# Mutating a minibinder against a bacterial cytoplasmic protein

The target is a bacterial cytoplasmic protein, or possibly one domain of it.

Target sequence: MKKRDSELFKPLVETSERYLRDYCDGKQDDDERAKIALRVLSLYRQILKVEKQREQIKAEWKKLITGVAELKKGAKKTPKKKQGKNLRKTQSRCS

Starting binder: SPKENVATVARAGKYHIRSMKKNGASPAKIREFKRTLKDGMILLADTPEVRALADRYKAEIDNV

Predicted starting complex, target first:
């Protein structure tokens, strides 16, 4: 895939943002559409979070591959992932 | 254009749902994504013509 998924959803996101702005400005008063717009933005933030995590994993993978090549010269590392704890400490905003 | 936007969003949504299934997302999460996507496409559809197109894509999304 050449484009990120988040870029393909931008028309939906931009429309939702415009609707919420109009709603807050009193130009629109359809509460159900405002709720839908909020759900769209929440979904978009989840898509962005997954994309960011994917990029971080790719970067860590590149570091591990480079480090493995260097370790084969002089030997001693334990690159294994554990239980995946604590990697999620910053993604839960807006409780 | 609005028609192109609806088509693009629908295609991206189907792809994302297939990815969710491959990655083991729960059925409840997939249902909520589908629901939000379908409702959101109606926000894109400000004219009856685009609304009719969005309604056709809603059926495709349900069948993913």
């Amino acid at each position: 895939m050449k484009k990120r998924d988040s870029e393909l959803f931008k028309p939906l996101v931009e429309t939702s943002e415009r609707y919420l702005r109009d709603y807050c400005d009193g130009k629109q008063d359809d509460d159900e559409r405002a709720k839908i717009a909020l759900r769209v933005l929440s979904l978009y933030r989840q898509i962005l979070k997954v994309e960011k995590q994917r990029e971080q994993i790719k970067a860590e993978w590149k570091k591990l591959i480079t480090g493995v090549a260097e370790l084969k010269k002089g030997a001693k590392k334990t690159p294994k992932k554990k239980q995946g704890k604590n990697l999620r400490k910053t993604q839960s905003r807006c409780s | 254009s609005p028609k192109e936007n609806v088509a693009t969003v629908a295609r991206a949504g189907k792809y994302h749902i297939r990815s969710m299934k491959k990655n083991g997302a729960s059925p409840a999460k997939i249902r909520e994504f589908k629901r939000t996507l379908k409702d959101g496409m109606i926000l894109l559809a400000d004219t009856p013509e685009v609304r009719a197109l969005a309604d056709r894509y809603k059926a495709e999304i349900d069948n993913v």

All structures and effects on binding described here are computed predictions, not measurements.

## Step 1: L37Q

Would the L37Q variant bind more weakly or more strongly than the starting design, our first reference?

Result: More weakly, the prediction says. Binder L37, on helix 2, only grazes target F9 and L12, yet with glutamine there the binder cannot be placed reliably. A polar amide probably suits these oily neighbours poorly. L37 stays.

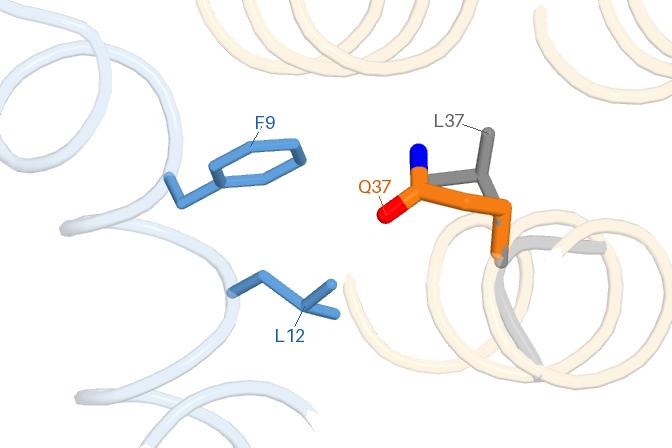
L37Q beside target F9 and L12, with the old side chain gray, the new one orange and target residues blue. In every panel, a dashed line is a polar contact in that particular model; the text follows the consensus of the predictions, so the two can differ.

## Step 2: T8I+A12Y

Would you expect T8I+A12Y to loosen the binder's hold?

Result: Yes, the predicted hold loosens greatly. On helix 1, binder T8 rests on target L8, and binder A12 on target L8 and F9. The variant has no dependable binding position and is dropped. Tyrosine may overfill alanine's space, though T8I could share the blame.

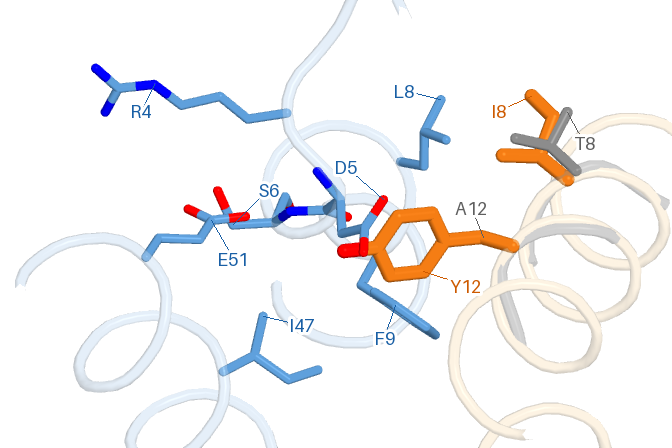
T8I+A12Y overlaid on the reference pose, with target R4, D5, S6, L8, F9, I47 and E51.

## Step 3: N5S+V9A+D46L+R51K

Would the binder bind better or worse after N5S+V9A+D46L+R51K?

Result: Far worse, as modelled, with no clear docking. In the reference, binder N5 meets target P11, and binder V9 meets target F9 and L12. Shortening both plausibly strips packing from helix 1, but the changes at loop position 46 and helix 3 position 51 may also matter. None is kept.

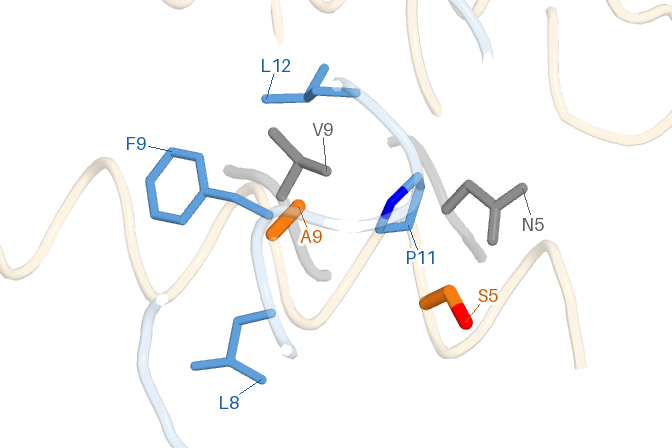
N5S+V9A near target L8, F9, P11 and L12.

## Step 4: D39L

Is the D39L variant a weaker or stronger binder than the reference?

Result: Much weaker, by prediction. Binder D39, on helix 2, lies against target I36 and forms a salt bridge with target R39. Leucine cannot pair with that positive charge, which may be why the complex becomes uncertain. D39 stays.

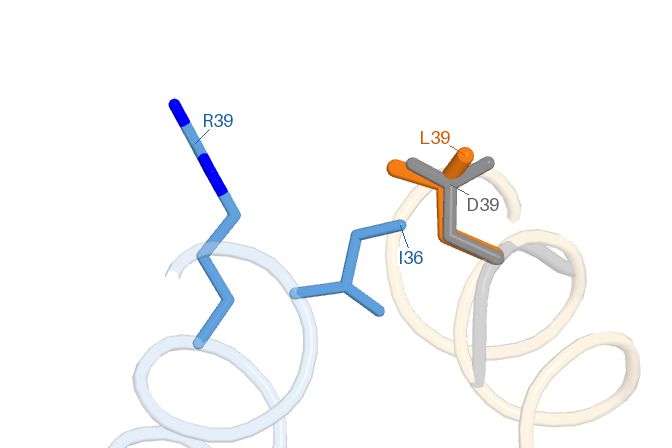
D39L beside target I36 and R39.

## Step 5: F33M

Does F33M loosen the hold on the target?

Result: Yes, it is expected to loosen. Both side chains reach from helix 2 to target L43, and the variant even adds packing between binder L37 and target F9. The contacts do not explain the loss. The reference stands.

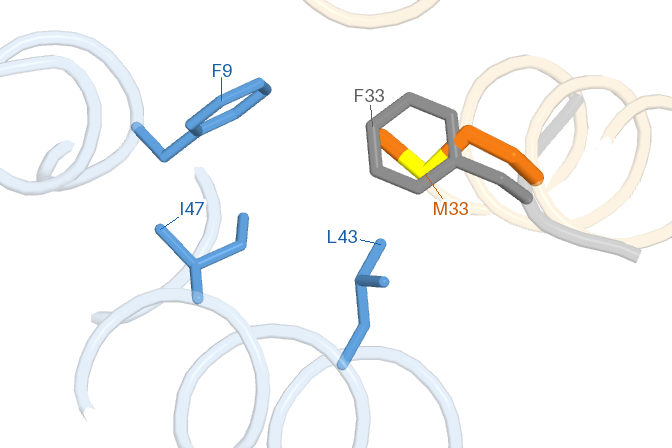
F33M with target F9, L43 and I47.

## Step 6: A12S+I30K

Is binding better or worse after A12S+I30K?

Result: Worse in the model, which no longer settles on a placement. Serine puts a hydroxyl where binder A12 meets the nonpolar target L8 and F9, a possible mismatch. Binder I30 has no lasting target contact, but replacing it could disturb helix 2. Both mutations are discarded.

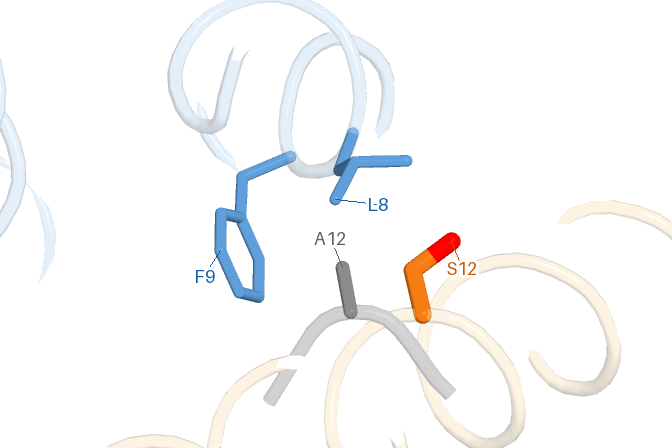
A12S beside target L8 and F9.

## Step 7: R11S

Would the R11S variant bind more weakly than the reference, or more strongly?

Result: More strongly, according to the prediction, and it becomes the reference. Neither residue at this helix 1 position touches the target consistently, so the contacts offer no explanation. Removing a positive charge might ease repulsion from a target rich in lysine and arginine.

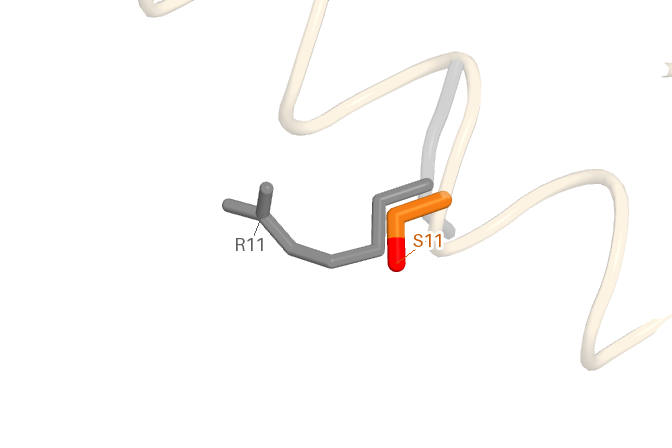
R11S, with no target residue near enough to draw.

## Step 8: A12V+R35D

Would you expect A12V+R35D to loosen the grip?

Result: Yes, the computed grip is far looser, and the docking is unreliable. Binder R35, on helix 2, sits near the like-charged target R39, so aspartate looks reasonable. Branched valine, however, may crowd target L8 and F9. Every replacement of binder A12 so far accompanies a loss, though none is tested alone. The pair is dropped.

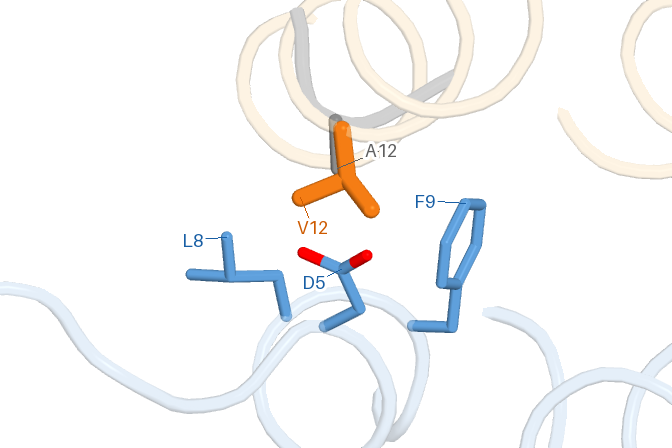
A12V overlaid on the reference pose, with target D5, L8 and F9.

## Step 9: Y15F+F33I+R35Q+L44F

Would the binder bind better or worse after Y15F+F33I+R35Q+L44F?

Result: Better, as predicted, and all four enter the reference. At the end of helix 2, binder L44 touches target P11, L12 and T15. The larger F44 leaves P11 but spreads over target L12, T15, S16, Y19, R33, I36 and A37. On helix 1, binder F15 lies against target D5 and R54, where tyrosine only brushes D5.

Binder I33 keeps target L43 and trades I47 for Q46, while binder H16 gains a hydrogen bond to that same Q46. Neutral binder Q35 removes the like charge beside target R39. Broader packing and less repulsion may both help, but this step cannot divide the credit.

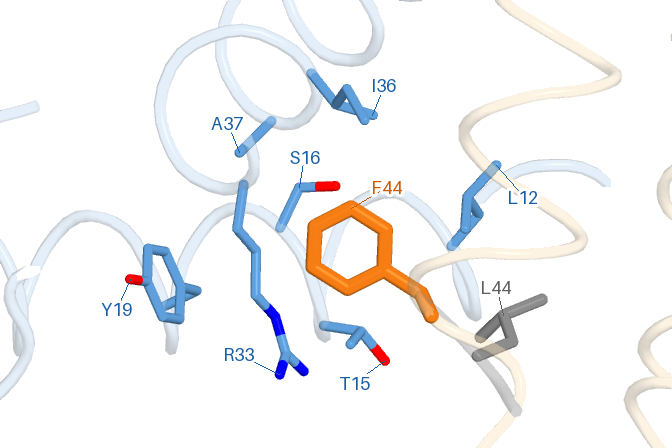
L44F among target L12, T15, S16, Y19, R33, I36 and A37.

## Step 10: F15Y+M20L+I33F+F44L

Does F15Y+M20L+I33F+F44L make binding weaker or stronger?

Result: Weaker, in the prediction. Three of these mutations undo changes from step 9. Binder position 44 retreats to target P11 and L12, and position 15 leaves target R54 and only skims D5. Target Q46 loses its contacts with binder positions 16, 20 and 33. The thinner interface probably accounts for the decline, and the reference stands.

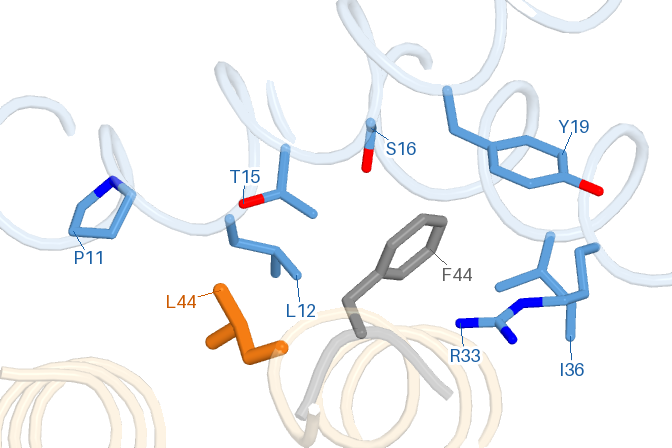
F44L with target P11, L12, T15, S16, Y19, R33 and I36.

## Step 11: N23M+T36E+D39Y+F44L

Should N23M+T36E+D39Y+F44L loosen the hold?

Result: Yes, the modelled hold loosens sharply, leaving no trustworthy arrangement. In the reference, binder T36 hydrogen-bonds to target R39 and nestles against target V40 and L43, while binder D39 supplies the salt bridge. Replacing both partners of that arginine is a plausible cause, although the F44 ring and the peripheral N23 also leave the binder. Nothing is kept.

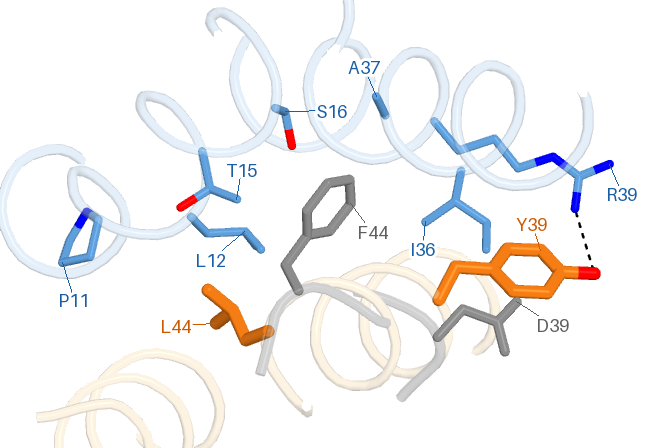
D39Y+F44L with target P11, L12, T15, S16, I36, A37 and R39.

## Step 12: K29A

Will binding be better or worse after K29A?

Result: Far worse, by computation. Binder K29, on helix 2, only brushes target Q46, and alanine makes no lasting contact. Binder H16, however, loses its hydrogen bond and packing with target Q46, along with its contact to target V50. The lysine may support this patch indirectly, and it stays.

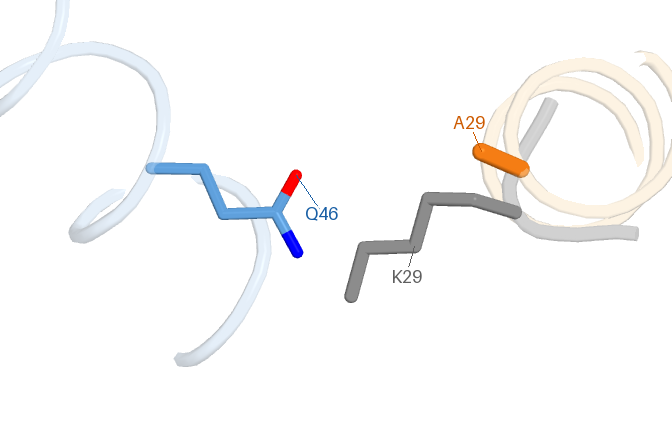
K29A near target Q46.

## Step 13: I33F

Would the I33F variant bind more weakly or more strongly than the reference?

Result: Much more weakly, the model suggests, so I33 stays. Binder I33 sits against target L43 and Q46, whereas phenylalanine leaves the docking unresolved. Earlier designs and the step 10 variant do dock with F33, so the preference seems to depend on surrounding residues. Since methionine also loses in step 5, isoleucine's branched shape may matter more than simply removing the ring.

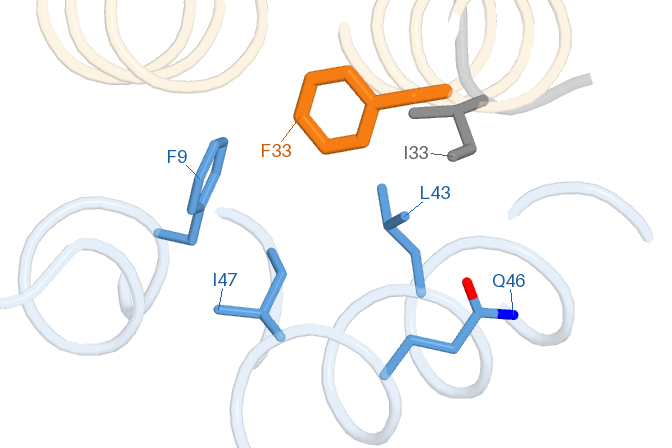
I33F with target F9, L43, Q46 and I47.

## Step 14: N23Q+G40V

Would you expect N23Q+G40V to loosen the binder's hold?

Result: Yes, a large loosening is predicted, with no reliable placement. Binder N23 lightly touches target V50 and Q53. Binder G40, on helix 2, lies just within reach of target L12, I36 and V40, where a valine could wedge the helices apart. The pair is rejected.

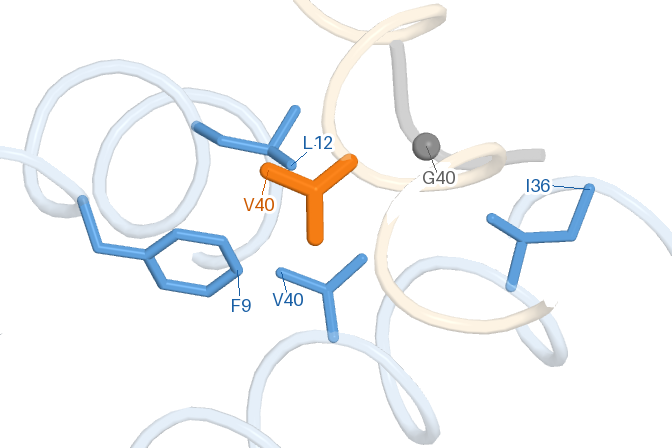
G40V overlaid on the reference pose, with target F9, L12, I36 and V40.

## Step 15: N23Q

Is binding better or worse after N23Q alone?

Result: Neither; it is predicted to be similar, and the reference keeps N23. Either amide on helix 1 skims target V50 and Q53, while binder F44 exchanges target A37 for P11. This points to G40V as the likely source of the loss in step 14.

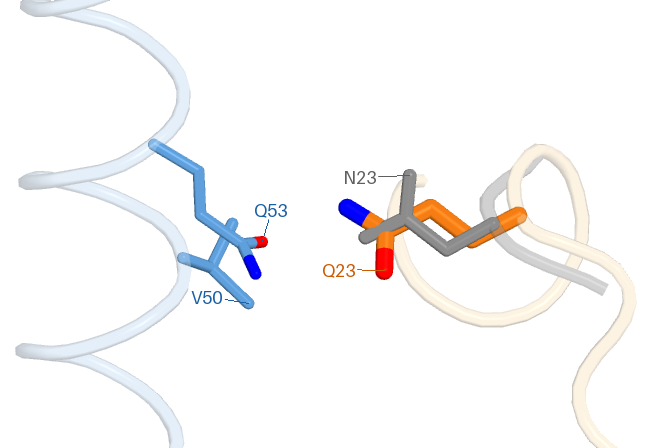
N23Q beside target V50 and Q53.

## Step 16: S19I+L53T

Would the S19I+L53T variant be a weaker or stronger binder than the reference?

Result: Stronger, as computed, and both mutations are kept. On helix 1, binder S19 hydrogen-bonds to target R54; I19 packs against it instead, perhaps using the arginine's nonpolar stem. Binder L43 gains target L12, binder F44 swaps target A37 for P11, and binder I33 loses target Q46. Binder position 53, on helix 3, has no consistent target contact either way, but an indirect contribution remains possible.

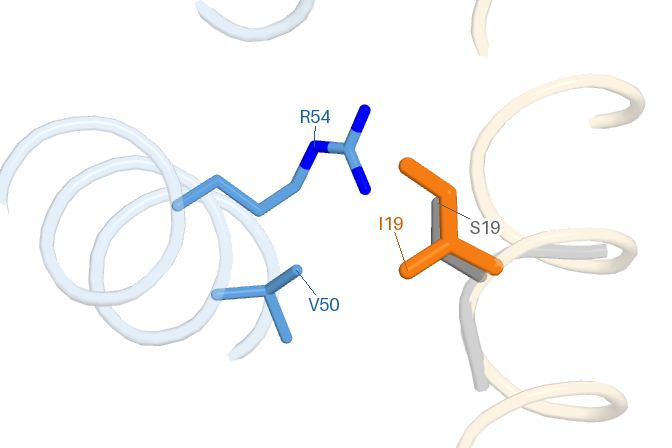
S19I beside target V50 and R54.

## The final design

The best design carries R11S+Y15F+S19I+F33I+R35Q+L44F+L53T. It is predicted to bind far better than the start, with a confidently modelled interface.

Final binder: SPKENVATVASAGKFHIRIMKKNGASPAKIREIKQTLKDGMILFADTPEVRATADRYKAEIDNV

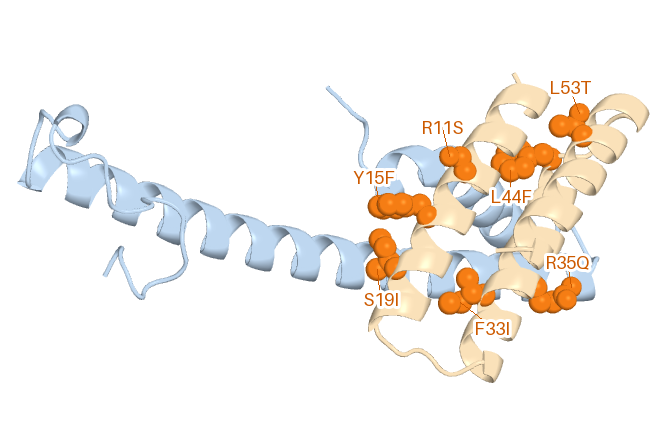
The final complex, with the target pale blue, the binder pale orange and side chains that differ from the start as orange spheres.

## What this target wants from a binder

On helix 1, the predictions favor modest side chains at binder N5, T8, V9 and A12, facing target L8, F9, P11 and L12. Farther along, they favor nonpolar F15 and I19 against target D5 and R54 respectively, though neither is tested alone. Binder H16 and M20 engage target Q46, apparently helped by binder K29.

On helix 2, they favor T36 and acidic D39 as polar partners for target R39, with neutral Q35 alongside. Hydrophobic binder I33, L37, L43 and F44 cover target F9, P11, L12, I36 and L43. The reach of F44 varies between models, and in the final one it rests on target P11 and L12.

The predictions argue against losing binder D39 or K29, putting polar glutamine at 37, or restoring F33 alone in the improved design. Less directly, they also warn against enlarging binder A12 or G40.